Shaping a minibinder for N-acetylmuramic acid 6-phosphate etherase

The target is a bacterial N-acetylmuramic acid 6-phosphate etherase: MDEQDELRQATTESVNPRTRQIDQLSSQAIVELILQEEARVIPAVQAERTAIAALADVVVERMRRGGRLVYVGAGTSGRLGMLDAIECIPTYGLEPGRIVALVAGGPAALTGPVEAAEDDEEAGARELTALGIGPDDVVLGISASGRTPYVRGALREARQRGAYVAVLVCNRPAPLADLADLVIAPVVGPEVIAGSTRMKAGTAQKLVLTALSTTVMVRLGKTFGNLMVDVRPTNRKLWQRGVRIVMEATGLSEQDAQRVLQEAGGEPKTAIVMAIAGVDAAEARSRLGRAGGLVRAALEESDGG

The starting binder has 66 residues: SDERRAFLQAALAYFQVYLPVYQRAMRDELADPRADFSPAEIRKFYGEYIDADLQIQANLRAELAR

Predicted structure:
């Protein structure tokens, strides 16, 4: 079957003709077959790169105004959103609540399945209302099938409340796309095990979500180059990590990096600006404030004015 | 490990943000004369969310204590 026929048959419930006899294969052959199928994910996601970048730009703009990025999903889709939301906190020093994940069935869905939760359209709407969603928020519905009722209820409510609405789906056509201002649709074809969307579709979702949130974190100034600079030291090991980040960014000795970080009140951003621009902590913070928290922009600022 | 501890602390902080959201939502729905659900249904829905959040927090605190 060629790629065009596969795309026409590409629903999350279709039977993959390449894997029909998988139960007759050795463990090595099964693993190879799965990995061969996973190779389809990268090109599918790459085709969506412009849409992913456009969504990131919207999220950056809204979050600078105090808005939130809200993921909505059921099952694997919801859990991947929650994982991304939680991981951004320690990775980038993101304040809890700036990226939010609503999972069908509520918090209990994290620790086990909640029967029929994905079909509860009213719960989706109620949870969006409970968050007080408004025009500064961005809501991303995540649904491999593109038809999850819980997600539909949430997206309808988000639209009614004036939020920016996007969807991440793995089917075309996808009814949820009709509710969205922006569509990201990596179509990966039928799964190795029919209907097991935690496989290729889940891989595509994970890749899109991390690409989106990482781009947003970089654009919000959580990094200098590829270094995490917004993590605050809360213990001895995190302090030493901050010292190492300052050393990498500035070329300072360990002793000098420790001193500058201490003078910066434990803030790696401030320490880096102090060291490179040759200014004290107060001036470094002032430059960072004018630069929207972006270290590179704070370093490019003229002294002379 | 340090990565495990950092994740558990972040997860705890994440669920701590949401507990008052569910509590406030339950209070607001109970007070709304146009609510689509009975008081018993409202308390059941949000009560289950609140109980699950509290249980997750308790589990996370227990893991952090080890």

The binder's first helix lies along a hydrophobic stretch of the target that includes I86, I89 and V100. Its loop and second helix meet a charged patch formed by target E122, R126 and E127, near P107. Nothing here is measured: structures and outcomes alike are computed predictions. Every replacement is made in the binder, and each step is compared with the best design so far.

Step 1. Binder Y14 touches target M82, I86 and I89 and hydrogen-bonds to the A101 backbone, while binder F45 rests against target A123 and R126. What is the predicted effect of Y14F with F45P on binding?

Result: Strongly negative. No reliable complex emerges. Phenylalanine lacks the bonding hydroxyl and proline may distort the second helix, so either could be responsible.

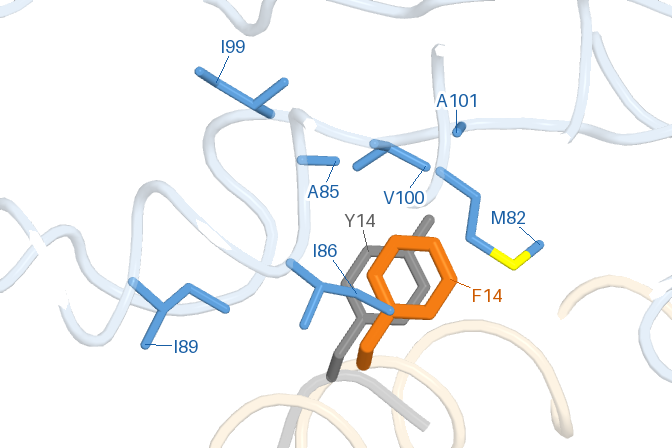
Y14F near target I86 and A101, with the old side chain gray, the new one orange and target residues blue. These views use one predicted model apiece and draw its polar contacts as dashes; the text goes by what most predictions agree on, which may be fewer bonds.

Step 2. Binder D2 forms a salt bridge with target K237, V17 touches target P96, and Y49 lies against the target's G105–P107 loop and hydrogen-bonds to E127. Would D2W, V17L and Y49H make the modelled complex more or less stable?

Result: Much less stable. The binder cannot be placed with confidence, leaving the cause unresolved.

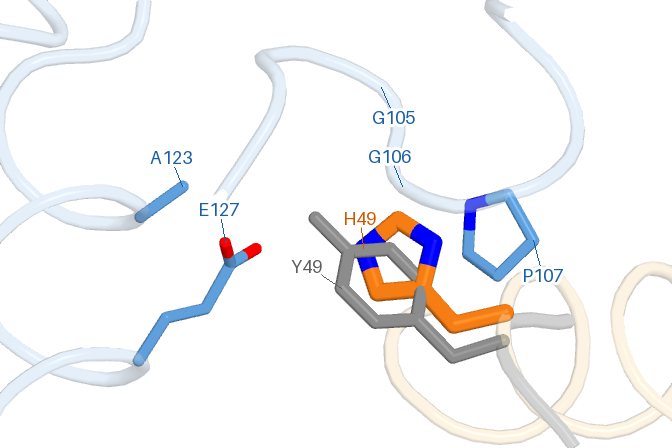
Y49H beside target P107 and E127.

Step 3. Binder D36, in the loop, has no steady partner, while Y49 bonds to target E127. How is binding predicted to change with D36K and Y49R?

Result: Greatly improved, and both replacements carry forward. K36 forms a salt bridge with target E122, and R49 forms another with E127 while still touching P107. Matching these acids with positive charges probably helps, though neither replacement can take the credit alone.

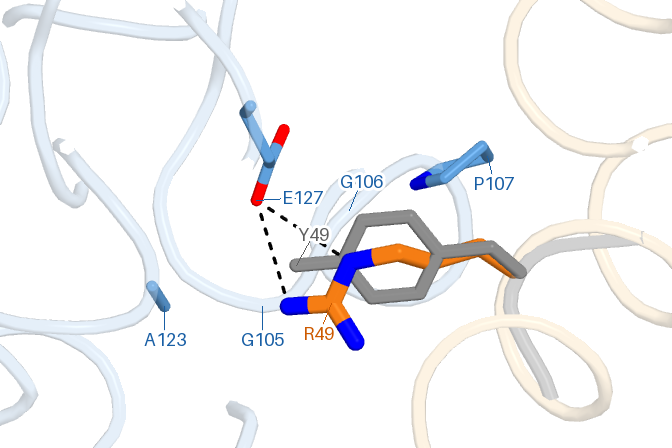
Y49R beside target P107 and E127.

Step 4. Binder V17 meets target P96, F45 covers A123 and R126, and R49 pairs with E127. Are V17A, F45N and R49E expected to disrupt association?

Result: Yes, severely. No convincing bound arrangement appears. Lost hydrophobic surface and an acid facing target E127 are both plausible causes.

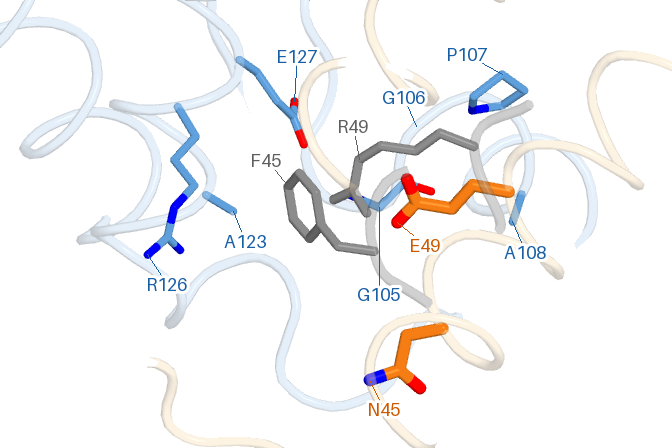
R49E and F45N near target A123, R126 and E127.

Step 5. The ring of binder F45 sits on target A123 and R126. Does F45Q alone give a better, worse or equivalent predicted binder?

Result: A much worse one. Q45 only grazes target D120, and several first-helix contacts shift. A flexible polar side chain seems a poor substitute for a ring covering alanine and the carbon stem of arginine.

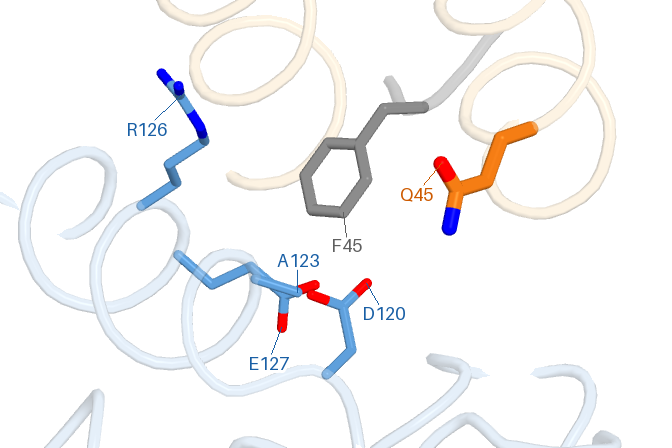
F45Q among target D120, A123 and R126.

Step 6. Binder Y18, in the first helix, now touches target V100 and L102 and hydrogen-bonds to the A101 backbone. What is the computed effect of Y18M on binding?

Result: Positive, so it stays. M18 contacts target V100 and L131, and binder Y14 also reaches V100. Flexible methionine may fit this hydrophobic patch well enough to outweigh the lost hydrogen bond.

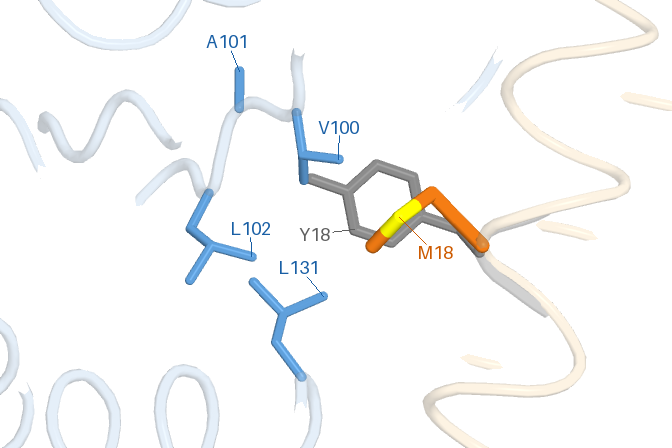
Y18M with target V100, L102 and L131.

Step 7. Binder A10 nestles against target I89 and P90, and F37, in the loop, against E122 and R126. With A10T and F37W, is the predicted complex more or less stable?

Result: Far less stable. Both keep their partners and W37 adds a hydrogen bond to E122, but binder D2 and F7 lose contacts. The extra bulk may displace the start of the first helix.

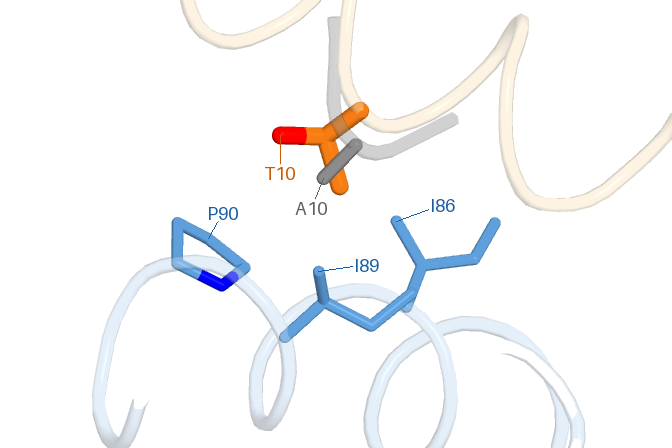
A10T next to target I86, I89 and P90.

Step 8. Binder F37 leans on target E122 and R126, and R49 pairs with E127. How does modelled binding respond to F37H and R49D?

Result: It is badly impaired. H37 merely brushes target D120, and D49 puts a negative charge near E127. Lost packing and repulsion may both contribute.

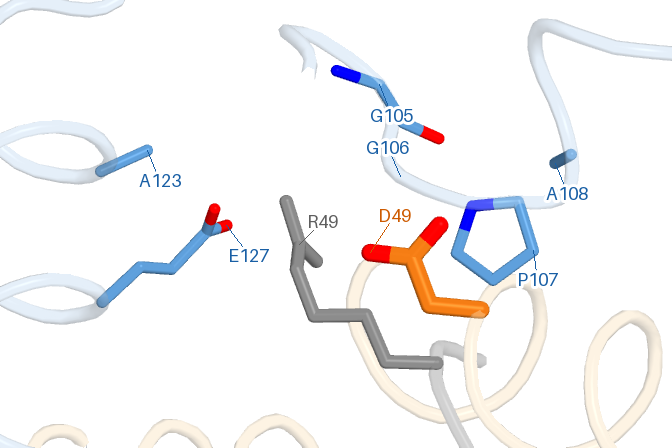
R49D beside target P107 and E127.

Step 9. Binder Y22 touches target P107, while Y46, in the second helix, hardly reaches target R126. Are Y22F and Y46E predicted to disrupt association?

Result: Yes, strongly. F22 still touches P107. E46 gains a salt bridge to R126 but sits near acidic E127, and contacts with target A130 and L131 are lost. These costs may exceed the gain.

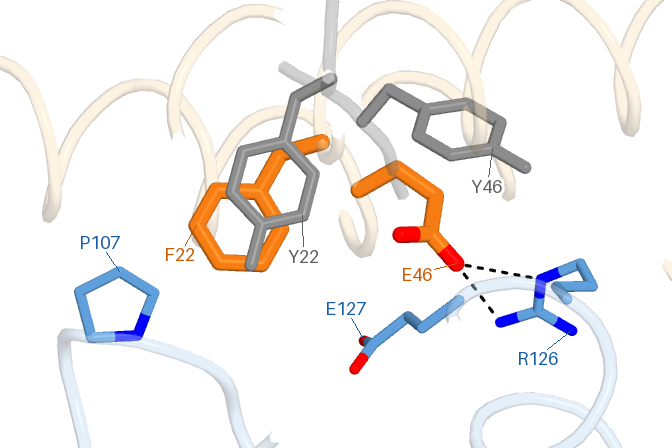
Y22F and Y46E with target P107, R126 and E127.

Step 10. Binder A10 faces target I89 and P90, and F45 now contacts A123, R126 and E127. Do A10R and F45Y make a better, worse or equivalent binder in the prediction?

Result: Far worse. R10 trades target I89 for E87, and its binder neighbours A11 and A13 lose contacts, suggesting crowding. Y45 hydrogen-bonds to E127, but its own effect is not isolated.

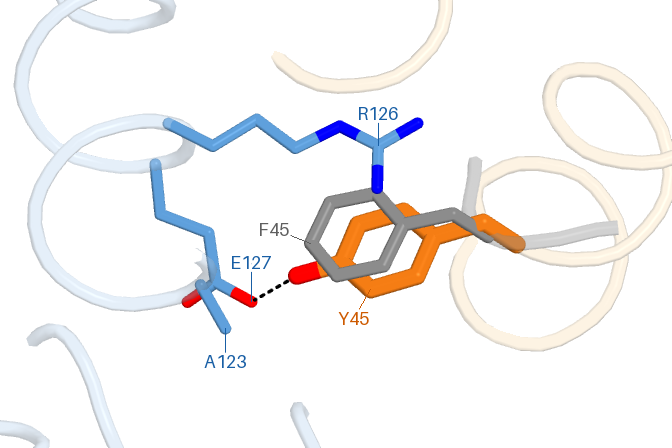
F45Y against target A123, R126 and E127.

Step 11. Binder D2 touches target K237, V21 meets A130 and L131, and F45 lies over A123, R126 and E127. What is the expected effect of D2N, V21T and F45Y on binding?

Result: Strongly negative. The partners persist and Y45 again bonds to E127, so the contacts do not explain the drop. Burying new polar groups is one possible cost.

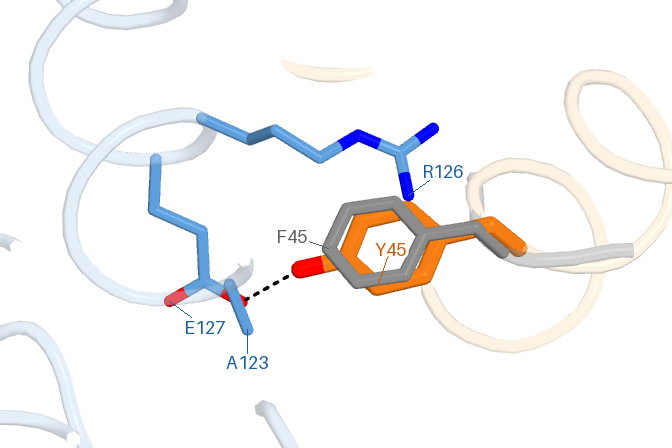
F45Y with target A123, R126 and E127.

Step 12. Binder Y46 skims target R126, and A52 tucks against target P107 and A108. Would Y46E and A52F leave the computed complex more or less stable?

Result: Much less stable. E46 again lies near both R126 and E127. F52 keeps alanine's partners, but binder F7 and A11 lose contacts. Repulsion or added bulk could be shifting the binder.

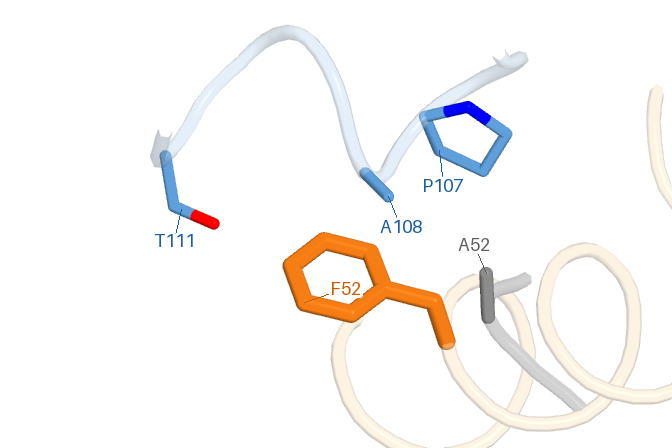
A52F beside target P107, A108 and T111.

Step 13. Binder Y22 rests on target P107, while F37 and F45 cover the patch around target R126. Do Y22I, F37V and F45L disrupt the modelled association?

Result: Yes, heavily. I22 and V37 have no lasting contacts, and L45 retains only R126. The smaller side chains apparently lack the reach of the rings.

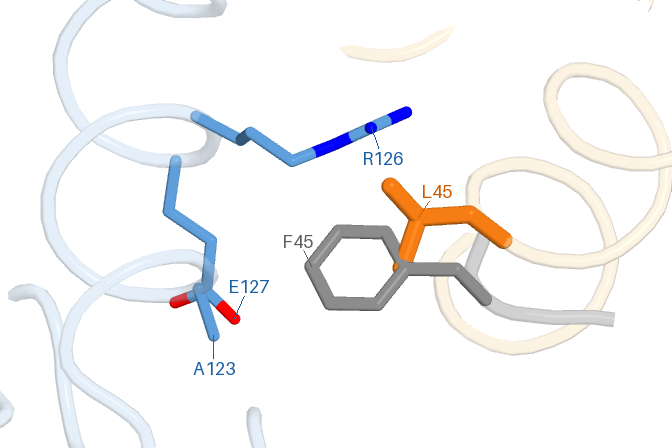
F45L near target A123, R126 and E127.

Step 14. Binder A25 touches target A130, Y46 skims R126, and I56 meets P107. With A25G, Y46W and I56V, is the predicted binder better, worse or equivalent?

Result: Better, and all three are kept. W46 spreads across target R126, E127 and A130, while G25 and V56 largely withdraw from the interface. The broad tryptophan ring is a plausible contributor, although it is not tested alone.

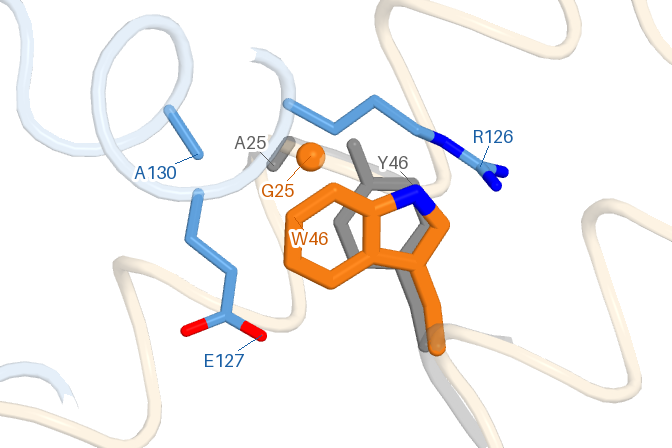
Y46W and A25G with target R126, E127 and A130.

Step 15. Binder D2 now contacts target N235 and K237, and D53 just brushes P107. How does predicted binding change with D2S and D53N?

Result: It is essentially unchanged, and neither is kept. S2 still touches K237 and N53 remains marginal, suggesting that neither charge matters much.

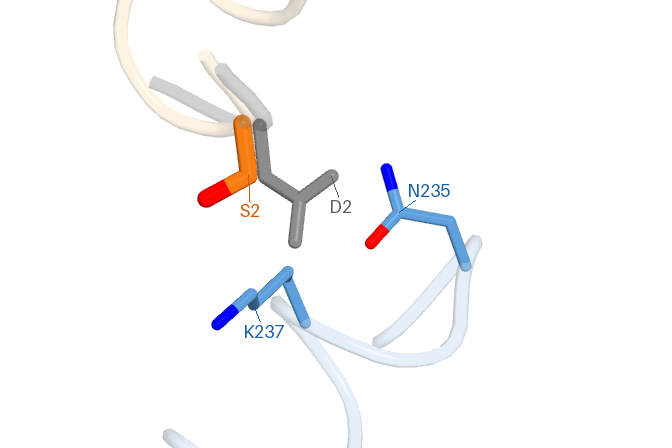
D2S beside target N235 and K237.

The best design overall carries Y18M, A25G, D36K, Y46W, Y49R and I56V, and is predicted to bind far better than the start: SDERRAFLQAALAYFQVMLPVYQRGMRDELADPRAKFSPAEIRKFWGERIDADLQVQANLRAELAR

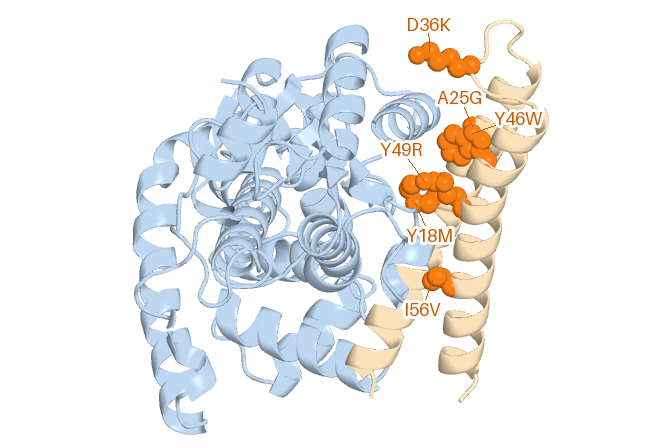
The final complex, with the target pale blue, the binder pale orange and side chains that differ from the start as orange spheres.

What does this target want? Along the binder's first helix, the predictions favor a largely hydrophobic face: F7 and Y14 against target I86, methionine at 18 against V100, and V21 against A130 and L131. At the charged patch, they favor positive side chains at binder positions 36 and 49, opposite target E122 and E127, with the rings of F37, F45 and W46 around target R126.

The predictions disfavor acids at binder positions 46 and 49, extra bulk at A10 and A52, and the loss of phenylalanine at 37 or 45. Only positions 18 and 45 are tested alone, so the firmest predicted preferences are methionine over tyrosine at 18 and phenylalanine over glutamine at 45.